Researcher: The starting design is a 71-residue minibinder against a BrnT family toxin from Alphaproteobacteria.

Target: MEFEWDSDKNDETLQKRGFDFVFAALIFGGETIEAEDARRDYGETRMRALGEAEGSILVVVYTDREDARRIISARAASRKERRQWQSRG

Starting binder: EIIMSLSEFINKFLEKVKKTRSLDELREEYSKFEKEVLRQNGGVVKSFEDFKQIHEAFKKGLKMLEEILNQ

Computed backbone of the complex, before any changes:
Amino acid sequence: MEFEWDSDKNDETLQKRGFDFVFAALIFGGETIEAEDARRDYGETRMRALGEAEGSILVVVYTDREDARRIISARAASRKERRQWQSRG
Amino acid sequence: EIIMSLSEFINKFLEKVKKTRSLDELREEYSKFEKEVLRQNGGVVKSFEDFKQIHEAFKKGLKMLEEILNQ
Repeated sequence: MEFEWDSDKNDETLQKRGFDFVFAALIFGGETIEAEDARRDYGETRMRALGEAEGSILVVVYTDREDARRIISARAASRKERRQWQSRG
Repeated sequence: EIIMSLSEFINKFLEKVKKTRSLDELREEYSKFEKEVLRQNGGVVKSFEDFKQIHEAFKKGLKMLEEILNQ
């Protein structure tokens, strides 16, 4: 699976949150809980994925393009989202 | 036609970190390293083990910079 992203957004995430989209992409190597992100009309289909990378629970927003998964944003999971992750199957 | 291994890219990055003097300089070198790895060969970072190694290189770079700044 190939990934892409806006490099300025990636750099901003690293500065603000201490991790970047390289780290965030790791959640896709394991189990994820995903849903369509319909909170706004983005002009494209966006998905929200809840997953784990090296002990961190993250939420990654992405859209699939023809040849790559585009990572749009990544953040640490909220307390509610961590509970959702812990109670999965 | 010349393909560098991920280890070679990481070593090049870490050598540049030795000359950095701020977090902004480290981030700039990391961004260049990341782009070179991802652009040169999509196969270099198609495994999640490779993504882990790239992230570990960043963490090692941060430790090296911290040591430089705390002298």

How does it sit?

Modeller: Its second helix lies against target Trp5, Asn10, Leu14 and Asp20. Its third covers a hydrophobic patch that includes target Phe3, Val22, Ala25 and Leu26, and reaches target Glu54. All structures and binding effects here are predictions from modelled interfaces, not measurements.

Researcher: Each trial is compared with the incumbent, the best design so far. What does I54F do?

Modeller: Binder Ile54, in the third helix, rests on target Val22. The edit is predicted to impair binding. Phenylalanine still meets Val22, but binder Tyr30 loses target Leu14, and binder Phe48 loses target Phe3 and Phe28. The larger ring may shift the binder, outweighing a new hydrogen bond from binder His55 to target Glu54.

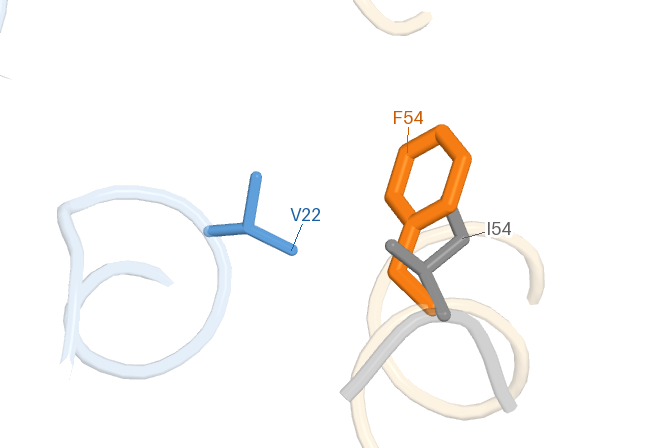
I54F beside target Val22, with the old side chain gray, the new one orange and target residues blue. Throughout, dashed lines are the polar contacts of just the one model drawn; the discussion ignores those that don't recur across predictions.

Researcher: And E56D, in the same helix?

Modeller: Binder Glu56 sits near target Glu54, another negative charge. Predicted affinity rises sharply, and this becomes the incumbent. Aspartate remains near Glu54. Its shorter side chain might ease repulsion, but the contacts do not explain so large a gain.

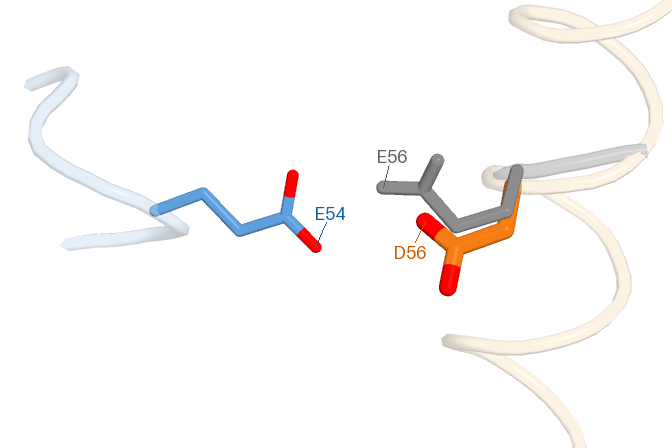
E56D beside target Glu54.

Researcher: What about F9L?

Modeller: Binder Phe9, in the first helix, has no consistent contact with the target. The edit is predicted to be strongly deleterious. Leucine has none either, while binder Arg27 loses target Gln15 and binder Lys46 gains target Glu2. The effect seems indirect, perhaps because the ring supports the binder's fold.

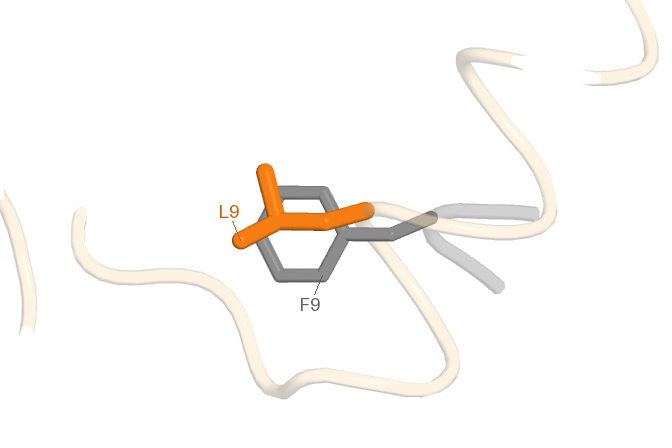
F9L, with no target residue close enough to draw.

Researcher: How does F48L fare?

Modeller: Binder Phe48, in the third helix, spreads over target Phe3, Ala25, Leu26, Phe28 and Gly29. The variant is a better predicted binder, so F48L joins E56D. Leucine keeps only Phe3, Ala25 and Leu26, suggesting that a compact hydrophobic fit matters more here than reach.

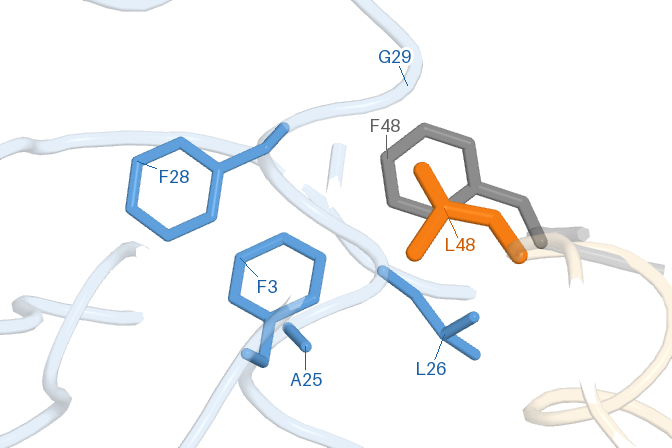
F48L among target Phe3, Ala25, Leu26, Phe28 and Gly29.

Researcher: What happens with H55A?

Modeller: Binder His55, further along that helix, leans on target Phe23. The edit is predicted to be neutral and is not kept. Alanine still touches Phe23, and binder Lys52 gains contact with target Glu54, so the imidazole ring appears dispensable.

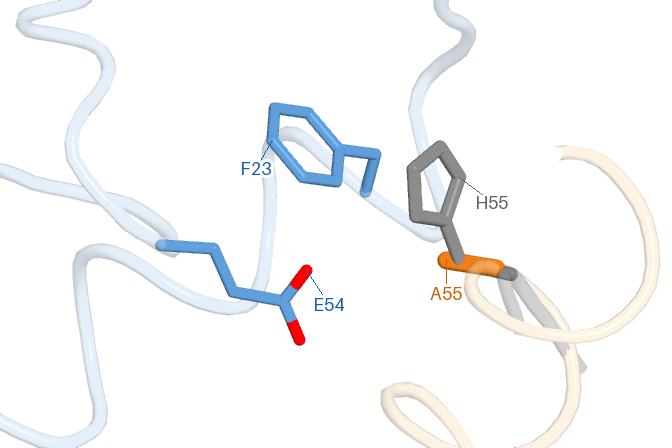
H55A with target Phe23 and Glu54.

Researcher: And L48Y?

Modeller: The incumbent's Leu48 nestles against target Phe3, Ala25 and Leu26. Tyrosine is predicted to destabilize the complex greatly. It touches target Leu26 and Gly29, giving up Phe3 and Ala25. Other contacts rearrange, with binder Val45 gaining a backbone hydrogen bond to target Phe3 and binder Phe58 losing target Leu14. A bulky ring with a polar hydroxyl probably fits this patch poorly.

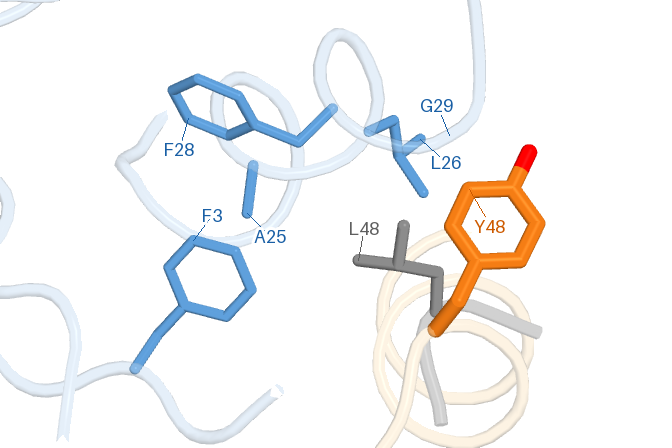
L48Y among target Phe3, Ala25, Leu26, Phe28 and Gly29.

Researcher: What about L48E?

Modeller: This replaces the same leucine on the same nonpolar patch. Predicted affinity falls steeply, so Leu48 stays. Glutamate only grazes target Leu26 and Gly29, probably because burying a carboxylate is costly. Together, these variants suggest a preference for a medium-sized hydrophobic side chain.

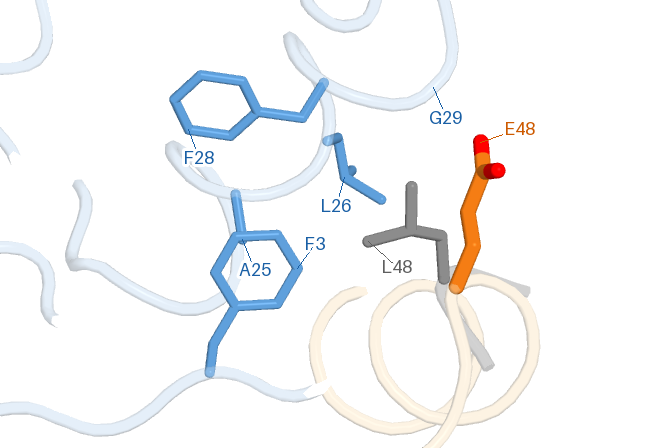
L48E among target Phe3, Ala25, Leu26, Phe28 and Gly29.

Researcher: What does F51I do, one helical turn along?

Modeller: Binder Phe51 contacts target Phe3, Trp5, Val22 and Ala25. The edit is predicted to stabilize the complex and is carried forward. Isoleucine keeps those partners and adds target Leu26. Hydrogen bonds also appear from binder Tyr30 to target Asp20 and from binder Glu34 to target Trp5, and Glu34 is no longer near Asp20's negative charge. The smaller, branched side chain may let both helices settle better.

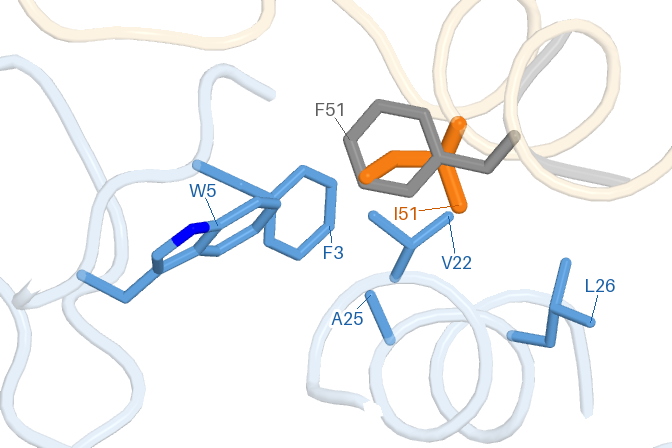
F51I among target Phe3, Trp5, Val22, Ala25 and Leu26.

Researcher: And I51K?

Modeller: Binder Ile51 sits amid that hydrophobic cluster. The lysine variant is a far poorer predicted binder. No reliable binding arrangement emerges, so its contacts cannot be described. A charge among nonpolar residues is the likely problem.

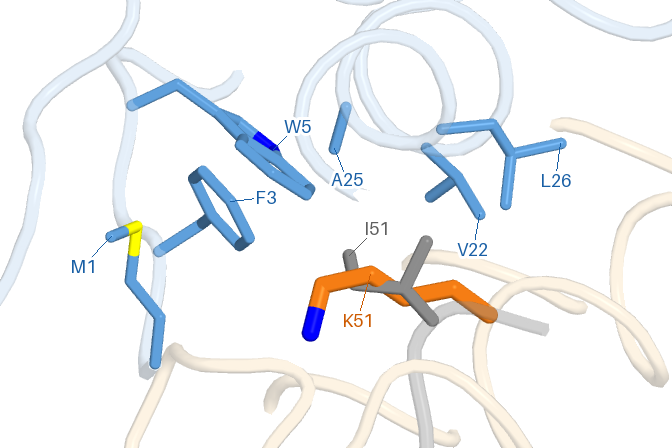
I51K with target Met1, Phe3, Trp5, Val22, Ala25 and Leu26.

Researcher: How does I51V compare?

Modeller: Binder Ile51 reaches target Phe3, Trp5, Val22, Ala25 and Leu26. Predicted affinity holds about level, and isoleucine stays. Valine loses Trp5 but keeps the rest, apparently supplying enough branched hydrophobic surface.

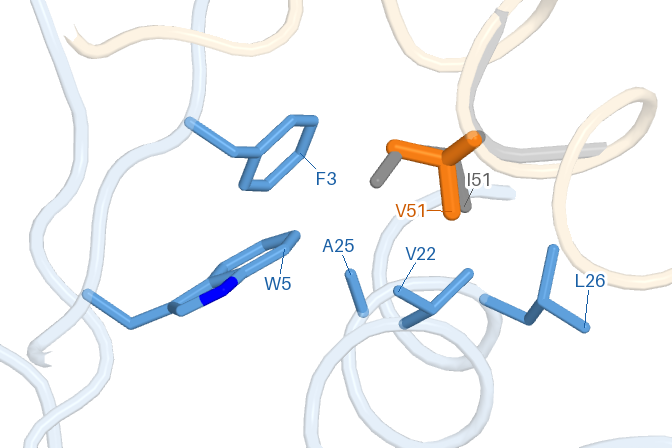
I51V among target Phe3, Trp5, Val22, Ala25 and Leu26.

Researcher: What about S47F?

Modeller: Binder Ser47, in the loop before the third helix, brushes target Met1 and Phe3. The edit is predicted to impair binding severely. Phenylalanine merely skims Met1, while binder Val45 loses target Trp5 and binder Glu34 loses its hydrogen bond to target Ser7. Serine often caps the start of a helix, so a bulky replacement may disturb the local shape.

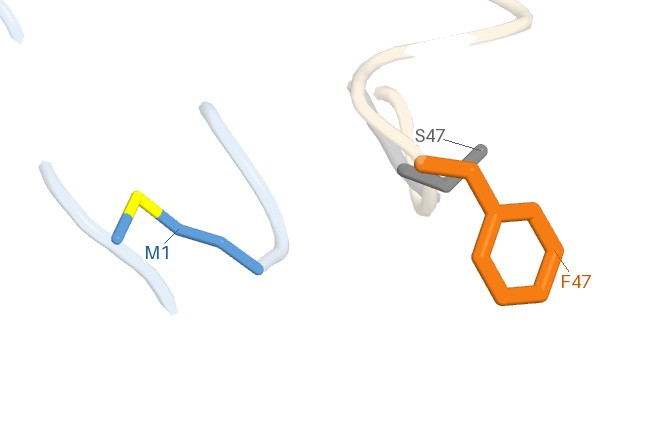
S47F beside target Met1.

Researcher: In the second helix, what does R27S do?

Modeller: Binder Arg27 lies against target Leu14. Predicted affinity is about unchanged, and the incumbent stands. Serine hardly reaches Leu14, which suggests this contact contributes little.

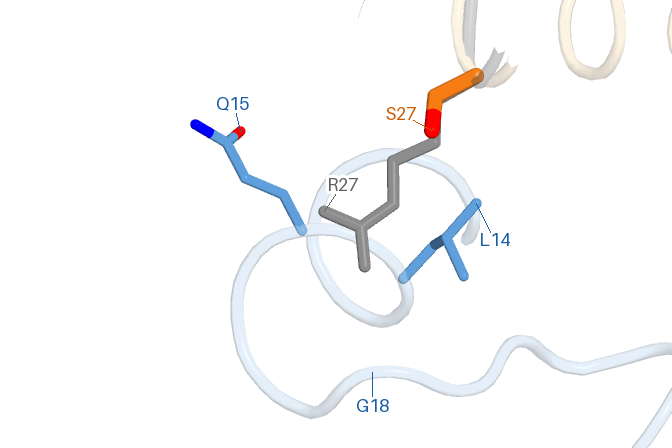
R27S near target Leu14, Gln15 and Gly18.

Researcher: And R27I?

Modeller: This swaps the same arginine beside target Leu14 for a hydrophobic residue. It is predicted to be neutral. Isoleucine contacts Leu14 while binder Phe58 loses it, possibly trading one contact for another.

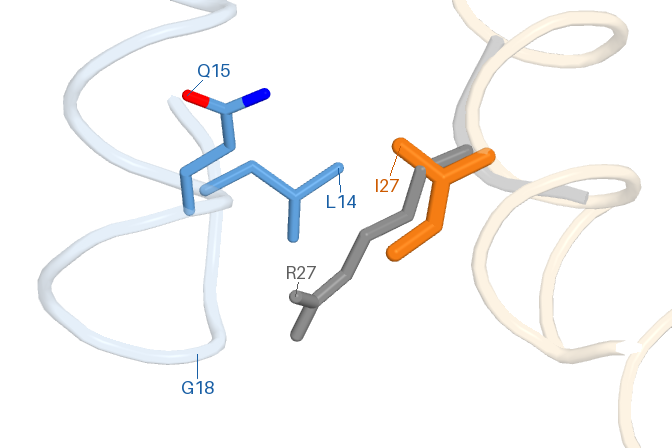
R27I near target Leu14, Gln15 and Gly18.

Researcher: What about R27Y?

Modeller: The starting point is again binder Arg27 on target Leu14. The variant is a comparable predicted binder, so arginine remains. Tyrosine touches Leu14, binder Phe58 again loses it, and binder Lys59 settles against target Glu54. The position appears tolerant of varied chemistry.

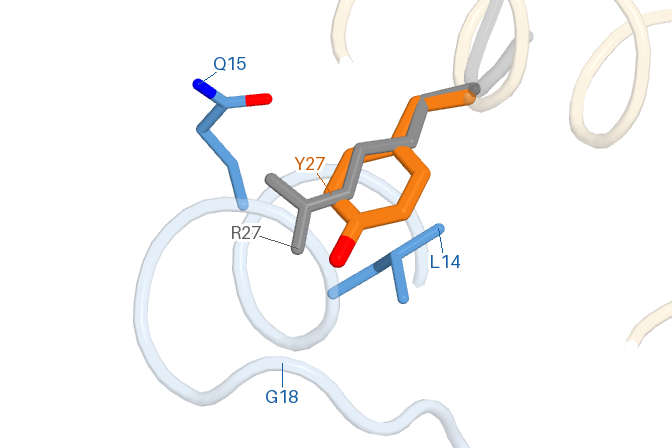
R27Y near target Leu14, Gln15 and Gly18.

Researcher: How does K35N fare?

Modeller: Binder Lys35, in the second helix, touches target Ser7 and forms a salt bridge with target Asp11. The edit is predicted to be neutral and is not adopted. Asparagine hydrogen-bonds to Ser7, the bridge disappears, and binder Tyr30 loses target Leu14 and Asp20. The new bond may compensate, or the lost contacts may be worth little.

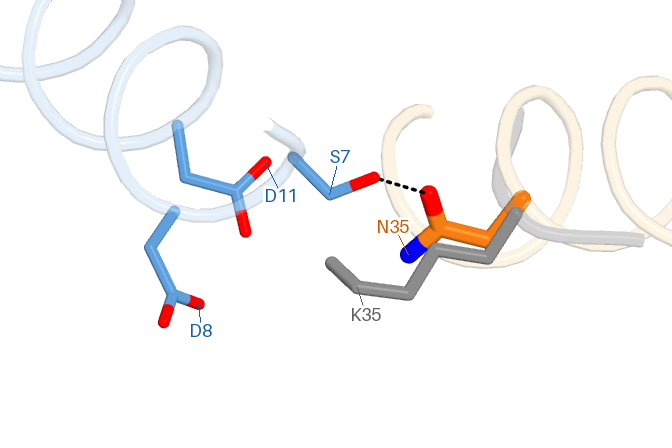
K35N near target Ser7, Asp8 and Asp11.

Researcher: And its neighbour, with E34M?

Modeller: Binder Glu34 hydrogen-bonds to target Trp5, Ser7 and Asn10, but lies near the negative charge of target Asp11. Predicted affinity scarcely moves, so glutamate stays. Methionine instead rests on target Val22. Nonpolar contact and relief from repulsion may offset the lost hydrogen bonds.

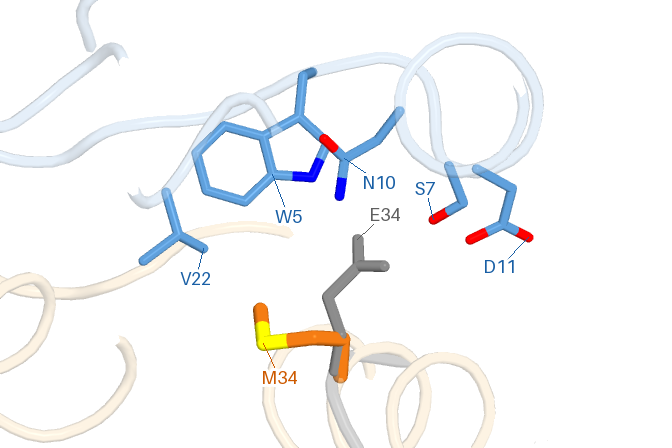
E34M with target Trp5, Ser7, Asn10, Asp11 and Val22.

Researcher: Which design is best overall?

Modeller: E56D+F48L+F51I, a far better predicted binder than the start, with a confidently modelled interface.

Final binder: EIIMSLSEFINKFLEKVKKTRSLDELREEYSKFEKEVLRQNGGVVKSLEDIKQIHDAFKKGLKMLEEILNQ

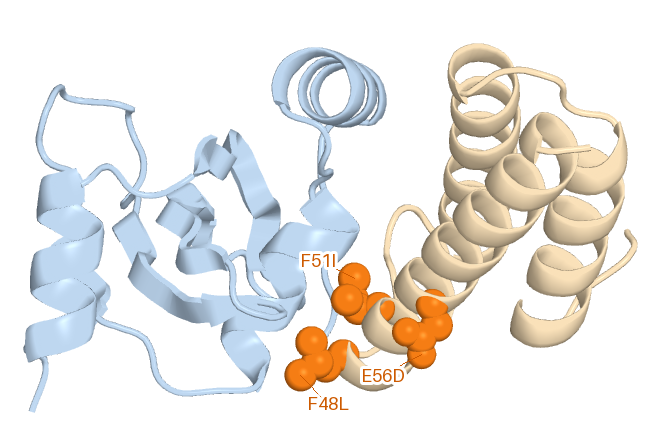
The whole final complex, with the target pale blue, the binder pale orange and side chains that differ from the start as orange spheres.

Researcher: What does this target want from a binder?

Modeller: The predictions favor compact aliphatic side chains on the patch formed by target Phe3, Trp5, Val22, Ala25 and Leu26: leucine at binder position 48, isoleucine or valine at 51, and isoleucine at 54. They also favor aspartate over glutamate at binder position 56, near target Glu54.

Around that core, binder Val45 pairs its backbone with target Phe3, and binder Tyr30, Ser31 and Lys59 make polar contacts with target Asp20, Asp11 and Glu54 respectively, though no trial edits those binder residues. Binder positions 27, 34, 35 and 55 accept the replacements tried without predicted gain.

On the binder, the predictions argue against aromatic rings at 48, 51 and 54, and against charges such as glutamate at 48 or lysine at 51. They favor keeping binder Phe9 and Ser47, which seem to matter despite making little or no contact with the target.